Q: What are the starting sequences, and how does the antibody sit?

A: The target is a TRAM domain-containing protein: MTDRSGTYTVVEPCNDHGTTTLREHPRNSTVHVVEYGDSEVESALSDLDAGTVVRVELEREGRRGNAWRAETAQPVSADPA

The starting antibody Fv is: VH: QVQLVQSGAEVKKPGSSVKVSCKASGGSIRNRAISWVRQAPGQGLEWMGWILPKSGTTNYAQKFQGRVIITADESSNTAYMELNSLKSEDTAVYYCAKNIRYGRYYDGEIILNRIDIWGQGTMVTVSS VL: DIVLTQTPLSLPVSLGDQASISCRSSQSLLDDDGNNYLHWYLQKPGQSPKLLIYKGSRRASGVPDRFSGSGSGTDFTLKISRVEAEDLGVYFCSQTLSSDQITFGAGTKLELK

Modelled complex:
Amino acid sequence: MTDRSGTYTVVEPCNDHGTTTLREHPRNSTVHVVEYGDSEVESALSDLDAGTVVRVELEREGRRGNAWRAETAQPVSADPA
Amino acid sequence: QVQLVQSGAEVKKPGSSVKVSCKASGGSIRNRAISWVRQAPGQGLEWMGWILPKSGTTNYAQKFQGRVIITADESSNTAYMELNSLKSEDTAVYYCAKNIRYGRYYDGEIILNRIDIWGQGTMVTVSS
Amino acid sequence: DIVLTQTPLSLPVSLGDQASISCRSSQSLLDDDGNNYLHWYLQKPGQSPKLLIYKGSRRASGVPDRFSGSGSGTDFTLKISRVEAEDLGVYFCSQTLSSDQITFGAGTKLELK
């Protein structure tokens, strides 16, 4: 499968329909996360505010364009000092 | 590591009500979908309804409409299911369960995905 | 409501056998997004159900590859290539395409001969 992995910024937080919109670094393209590999990934991604930087691994989801499944998600912030 | 922990077993008389709690840990319930599913002894699974805690939107199985109330309290990270006017056939194990949501950002329709986390179940016995 | 019919209702096996369980839906579960909203759960004796397969054929995290799901539309199959003792229990299919009336099949009990 062609995957995308890298660093993204949350542009639109998880909406009432379960979609989170991310912007890819450095290309600045946007992707819509519409599916999650499991509950840990869902938790790691769905509660993030706009502006949060996250590392994700994405796979294309379904037939609709620009829809993606997050297989992993990890916020990039270090532990609080 | 999301986990759902339910309140303990209950014995109830016909005509009374029961309220079962379901506390989540390892993640907020706010952006989740929580279903309630019951299983009578030796029987299959029966979906009762779900809630989207963020909006408070609920959907109930037609069989339980008017008898079931599903709520959520974000501050305690807990969902609740209340079943009123209990009968002996309501004797069952009651499960809370978390559906993964599926996003349909472009048409607004809510479609739930699979249940990936189940609570341990709460036995409710209705007898005289 | 979308009715799910599982066959067989009881499936006696010996350890090491291949097992095959069918779930037939009264309506197509294939959405116009290309996904089938049909999921499989295993309930071992005395336990809560656990997710095995979602969207027809996707294995959940941690599920062994001896489990496979196939089918589309109205006809779905769960296969176990070599049954182990930990696989015994009741298997349920479930649909979430009609999320306002989620339904389950009646279950298939996988048990030793």

Every structure here is a prediction, and every outcome is computed from it rather than measured. Numbering is sequential along each chain, with antibody residues marked heavy or light.

Heavy CDR-H3 spreads over a largely acidic surface, reaching the target's His17, the stretch from Val34 to Ser39, Glu42 and Arg64. Heavy CDR-H1 meets the helix bearing Ser43 and Asp47, while the light chain faces Glu35 and the Glu61 loop. This design is the initial baseline.

Q: What comes of heavy tyrosine 106 to isoleucine with light arginine 58 to tyrosine?

A: Computed binding goes down. In CDR-H3, heavy Tyr106 packs against and hydrogen-bonds to target Arg64, whereas isoleucine finds no lasting partner. In CDR-L2, light Tyr58 rests against target Arg69 but forfeits the salt bridge to Glu61. Either loss could matter.

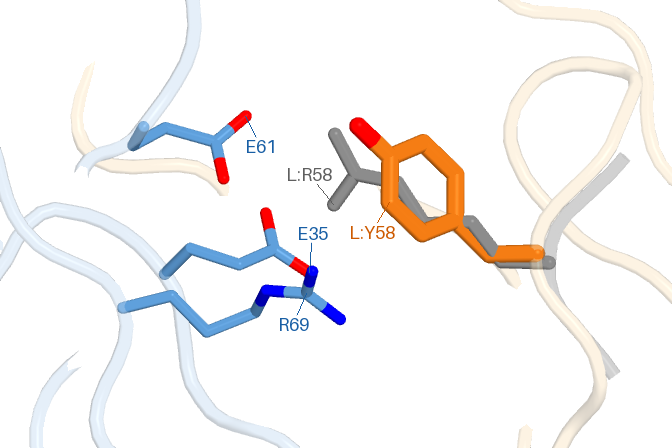
Light arginine 58 to tyrosine near target Glu35, Glu61 and Arg69, with the old side chain gray, the new one orange and the target blue. The close-ups each come from a single predicted structure, whose polar contacts are dashed; only those that persist from model to model count as bonds in the text.

Q: And heavy isoleucine 100 to asparagine with heavy tyrosine 102 to isoleucine?

A: The predicted loss is large, leaving no reliable placement of the antibody. Heavy Ile100 normally nestles against target Tyr36, Asp38 and Glu42, and heavy Tyr102 against Val34. Disturbed CDR-H3 packing is a plausible cause.

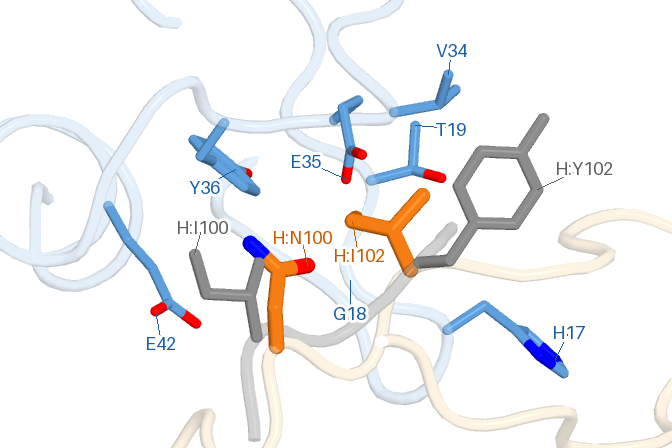
Heavy isoleucine 100 to asparagine and tyrosine 102 to isoleucine near target Val34, Tyr36 and Glu42.

Q: How about heavy asparagine 31 to histidine with heavy glycine 108 to leucine?

A: Computed binding is essentially unchanged, so the baseline stays. Heavy His31 trades hydrogen bonds to target Ser46 and Asp47 for packing on Cys14. Heavy Leu108 leans on target His17, replacing a backbone hydrogen bond. The exchanges may cancel.

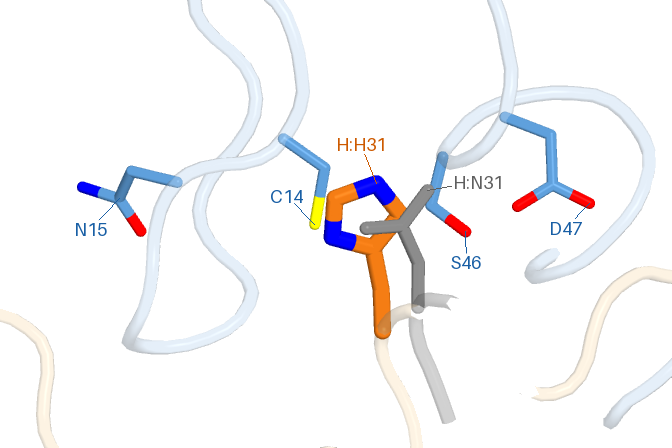
Heavy asparagine 31 to histidine near target Cys14, Ser46 and Asp47.

Q: What about heavy isoleucine 100 to aspartate with light arginine 58 to tyrosine?

A: This is expected to reduce affinity sharply, and no trustworthy complex emerges. Aspartate would put negative charge beside target Asp38 and Glu42, while the light substitution again removes a partner for Glu61.

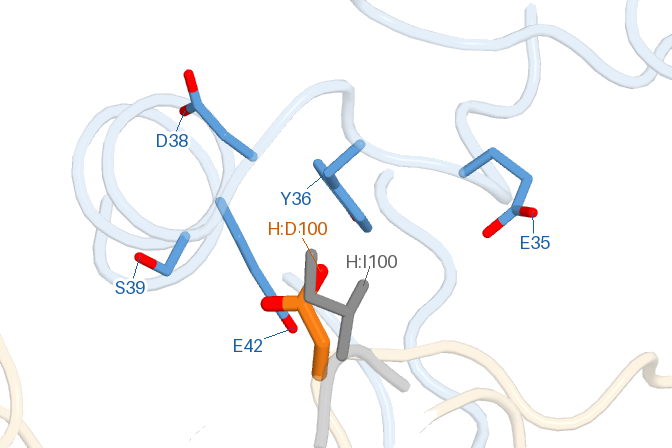
Heavy isoleucine 100 to aspartate near target Tyr36, Asp38 and Glu42.

Q: And heavy isoleucine 100 to tyrosine alone?

A: It underperforms badly in silico, with the binding arrangement uncertain. Changing this position alone is therefore enough. Since a large aromatic fares as poorly as the variants with small polar residues, the spot by target Tyr36 probably needs isoleucine's shape as well as its hydrophobicity.

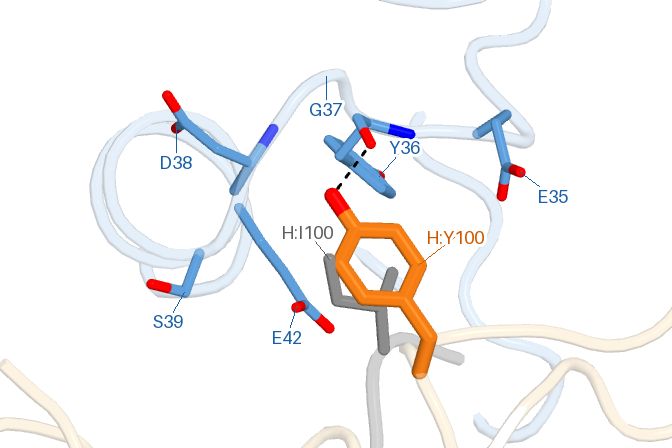
Heavy isoleucine 100 to tyrosine near target Tyr36, Asp38 and Glu42.

Q: What follows from heavy arginine 104 to serine with heavy aspartate 116 to histidine?

A: The modelled interaction gets much weaker, without a dependable structure. Removing heavy Arg104 might relieve repulsion from target Arg64, but heavy Asp116 hydrogen-bonds to both backbone and side chain of target Ser39. Histidine may be unable to reproduce that grip.

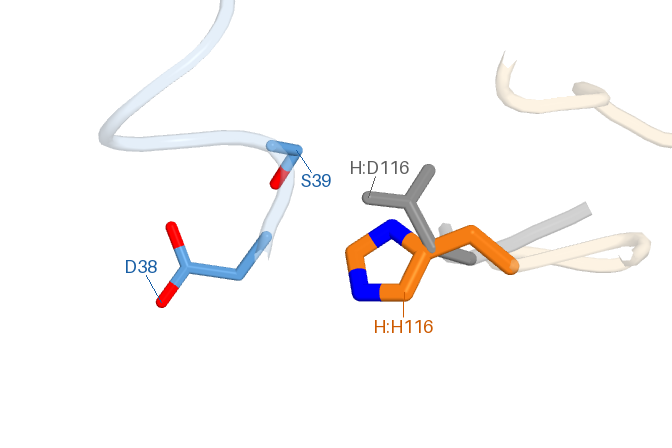
Heavy aspartate 116 to histidine near target Asp38 and Ser39.

Q: What does light tyrosine 54 to proline do?

A: It brings a predicted loss. This framework tyrosine only grazes target Glu35, Gly37 and Arg69. Proline makes no stable contact, and heavy Ile100 slips off Glu42, suggesting that the tyrosine supports neighbouring loops.

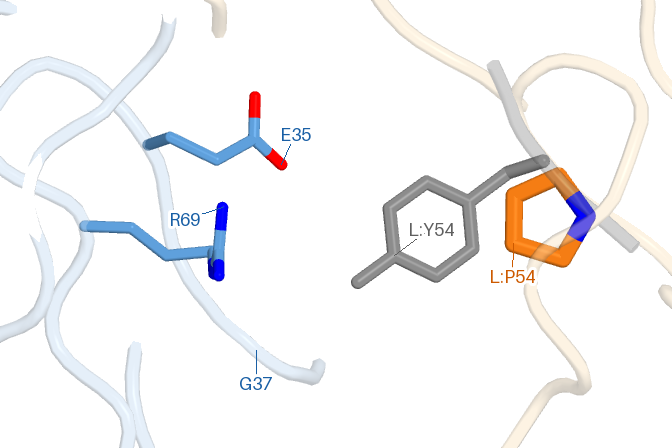
Light tyrosine 54 to proline near target Glu35, Gly37 and Arg69.

Q: And light glycine 34 to leucine with light asparagine 35 to aspartate?

A: The pair is expected to reduce affinity. In CDR-L1, light Leu34 adds packing on target Arg63, but light Asp35 replaces a hydrogen bond to Glu61 with two neighbouring negative charges. Repulsion may outweigh the packing.

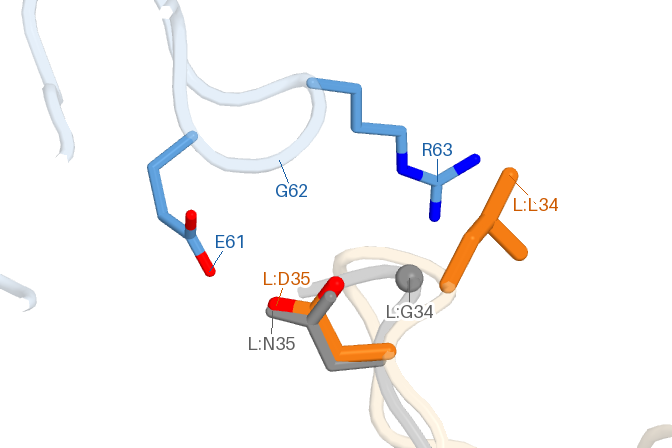
Light glycine 34 to leucine and asparagine 35 to aspartate near target Glu61, Gly62 and Arg63.

Q: How does heavy asparagine 113 to serine fare?

A: The modelled interaction gets stronger, and this becomes the baseline. Both side chains hydrogen-bond from CDR-H3 to target Glu35, so the contacts do not explain the gain.

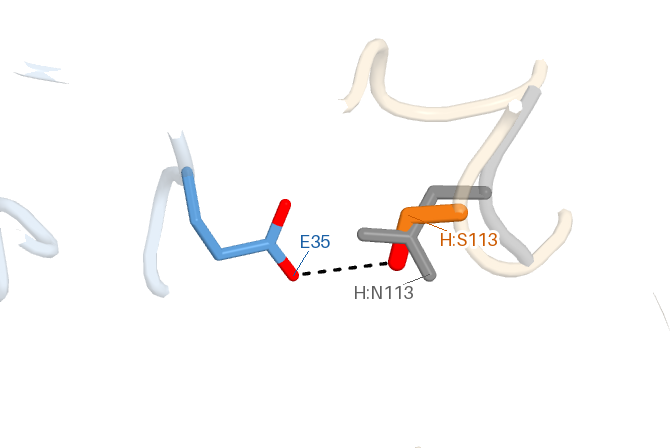
Heavy asparagine 113 to serine beside target Glu35.

Q: What about heavy isoleucine 100 to proline with heavy tyrosine 106 to serine?

A: Computed binding goes down steeply, and the antibody cannot be placed with confidence. Proline may distort the loop where isoleucine packs against target Tyr36, while serine offers little surface to Arg64.

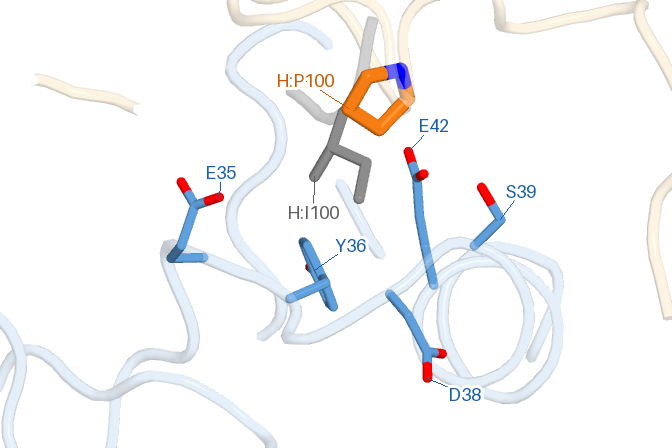
Heavy isoleucine 100 to proline near target Tyr36, Asp38 and Glu42.

Q: And heavy arginine 114 and aspartate 116, both to serine?

A: There is a large predicted loss, with no credible docking. Heavy Arg114 forms a salt bridge with target Glu35 and hydrogen-bonds to the backbone of Tyr36 and Gly37, while heavy Asp116 holds Ser39. Short, neutral serines probably cannot sustain this network.

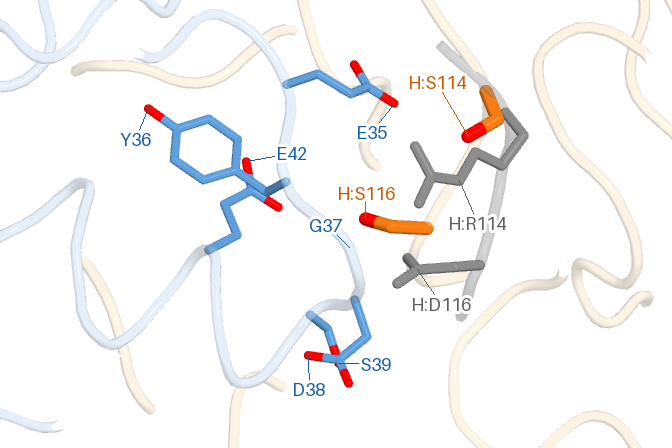
Heavy arginine 114 and aspartate 116 to serine along target Glu35 to Ser39.

Q: What comes of heavy serine 28 to arginine with heavy tyrosine 106 to aspartate?

A: This outperforms the baseline in silico and replaces it. In CDR-H1, heavy Ser28 only brushes target Asp47, whereas arginine packs against it and hydrogen-bonds through its own backbone. Heavy Asp106 turns packing on target Arg64 into a salt bridge. Both complement local charge, though their shares are unknown.

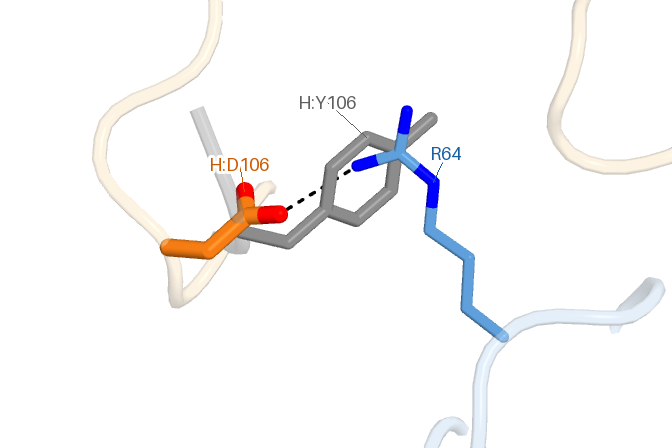
Heavy tyrosine 106 to aspartate beside target Arg64.

Q: How about heavy tyrosine 105 to glutamate with light aspartate 32 to glutamate?

A: The modelled interaction gets weaker. Heavy Tyr105 has no persistent contact in this baseline, and glutamate merely skims target Arg64. Lengthening light Asp32 costs its salt bridge to Arg64, and heavy Lys54 loses one to Asp16. Charge evidently needs suitable geometry.

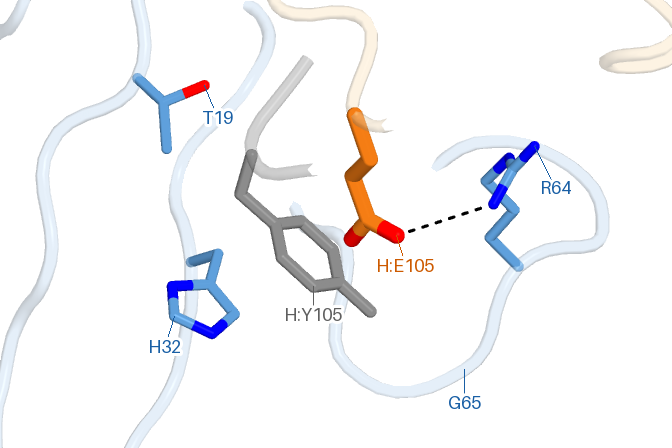
Heavy tyrosine 105 to glutamate near target Thr19, His32 and Arg64.

Q: And light asparagine 35 to tyrosine?

A: Computed binding goes down. The ring packs against target Glu61 and Gly62 and hydrogen-bonds to the Gly62 backbone, but the hydrogen bond to Glu61 disappears. Heavy Ile100 also leaves Glu42, and heavy Ser113 releases Glu35, possibly offsetting the new contacts.

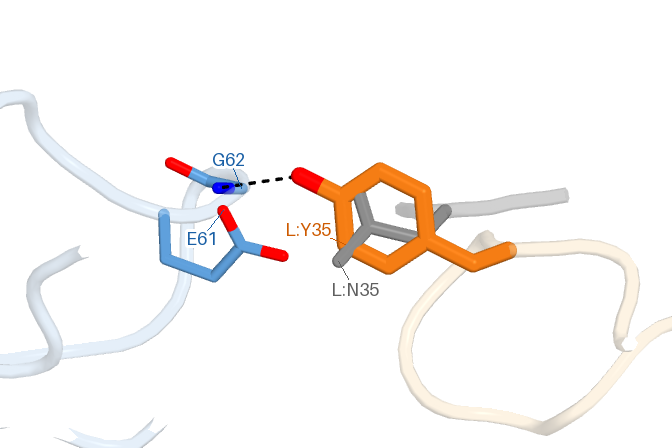
Light asparagine 35 to tyrosine beside target Glu61 and Gly62.

Q: What does heavy tyrosine 105 to proline do?

A: It underperforms in silico. Neither residue holds the target steadily, yet heavy Lys54 loses its salt bridge to Asp16 and heavy CDR-H1 contacts shift. The effect is presumably indirect, perhaps through loop shape.

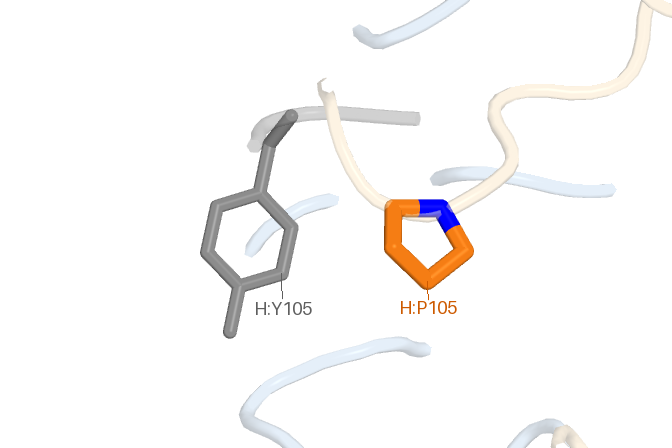
Heavy tyrosine 105 to proline, with the old binder laid onto the new pose and no target residue near enough to draw.

Q: What about heavy asparagine 31 to tryptophan with heavy lysine 98 to histidine?

A: The result is a predicted loss. Heavy Trp31 packs on target Ser46 and Asp47 without asparagine's hydrogen bonds. Heavy His98 reaches Glu42 by a hydrogen bond in place of a salt bridge, and heavy Arg32 loses its salt bridges to Glu42 and Asp47. Poorer pairing with this acidic helix may be responsible.

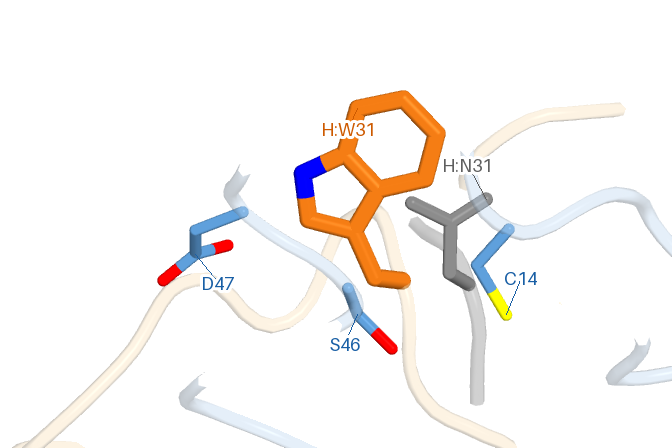
Heavy asparagine 31 to tryptophan near target Cys14, Ser46 and Asp47.

Q: And heavy arginine 32 to glutamine with light asparagine 35 to tyrosine?

A: The combination is expected to enhance affinity and becomes the baseline. Heavy Gln32 keeps the hydrogen bond to target Ser43 while surrendering the salt bridges. Light Tyr35 makes the contacts of its earlier round and now also hydrogen-bonds to Glu61, while heavy Leu52 and Ser55 engage Asp16. As the tyrosine alone lowers computed binding, glutamine may let the antibody settle differently, though it is never tried by itself.

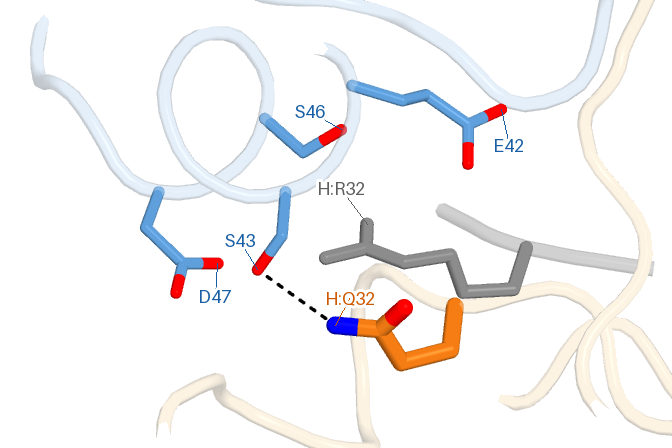
Heavy arginine 32 to glutamine near target Glu42, Ser43 and Asp47.

Q: Which design comes out best?

A: That one, carrying heavy Arg28, Gln32, Asp106 and Ser113 with light Tyr35. It far outperforms the start in silico, with a confidently modelled interface: VH: QVQLVQSGAEVKKPGSSVKVSCKASGGRIRNQAISWVRQAPGQGLEWMGWILPKSGTTNYAQKFQGRVIITADESSNTAYMELNSLKSEDTAVYYCAKNIRYGRYDDGEIILSRIDIWGQGTMVTVSS VL: DIVLTQTPLSLPVSLGDQASISCRSSQSLLDDDGYNYLHWYLQKPGQSPKLLIYKGSRRASGVPDRFSGSGSGTDFTLKISRVEAEDLGVYFCSQTLSSDQITFGAGTKLELK

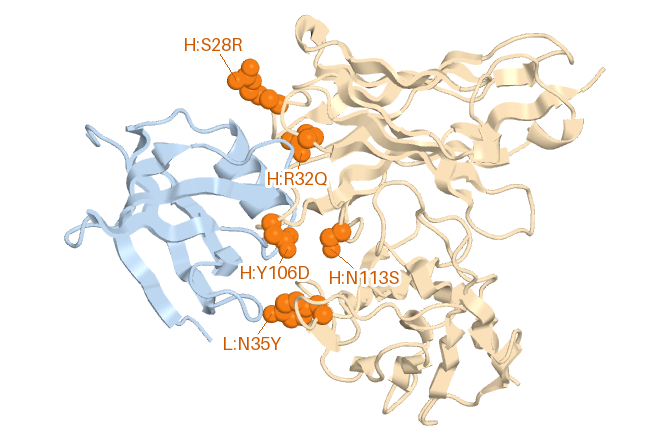
The final complex, with the target pale blue, the binder pale orange and side chains differing from the start as orange spheres.

Q: What does this target want from a binder?

A: The predictions favor preserving the CDR-H3 core: heavy Ile100 against target Tyr36 and Asp38, heavy Tyr102 on Val34, heavy Arg114 at Glu35 and heavy Asp116 at Ser39. Positive side chains suit the surrounding acids, with heavy Lys98 and Arg101 at Glu42, heavy Arg28 by Asp47, and light Lys55 and Arg58 at Glu35 and Glu61. Neutral hydrogen bonders at heavy 31 and 32 serve the helix, and light Tyr35 helps in company with heavy Gln32. Heavy Asp106 and Ser113 also come from favorable rounds, though neither keeps a steady contact in the final model.

They disfavor replacing heavy Ile100, stripping the polar anchors along target Glu35 to Ser39, placing negative charge beside Glu61, and putting proline at light 54 or heavy 105, where even tyrosines with little direct contact appear to matter.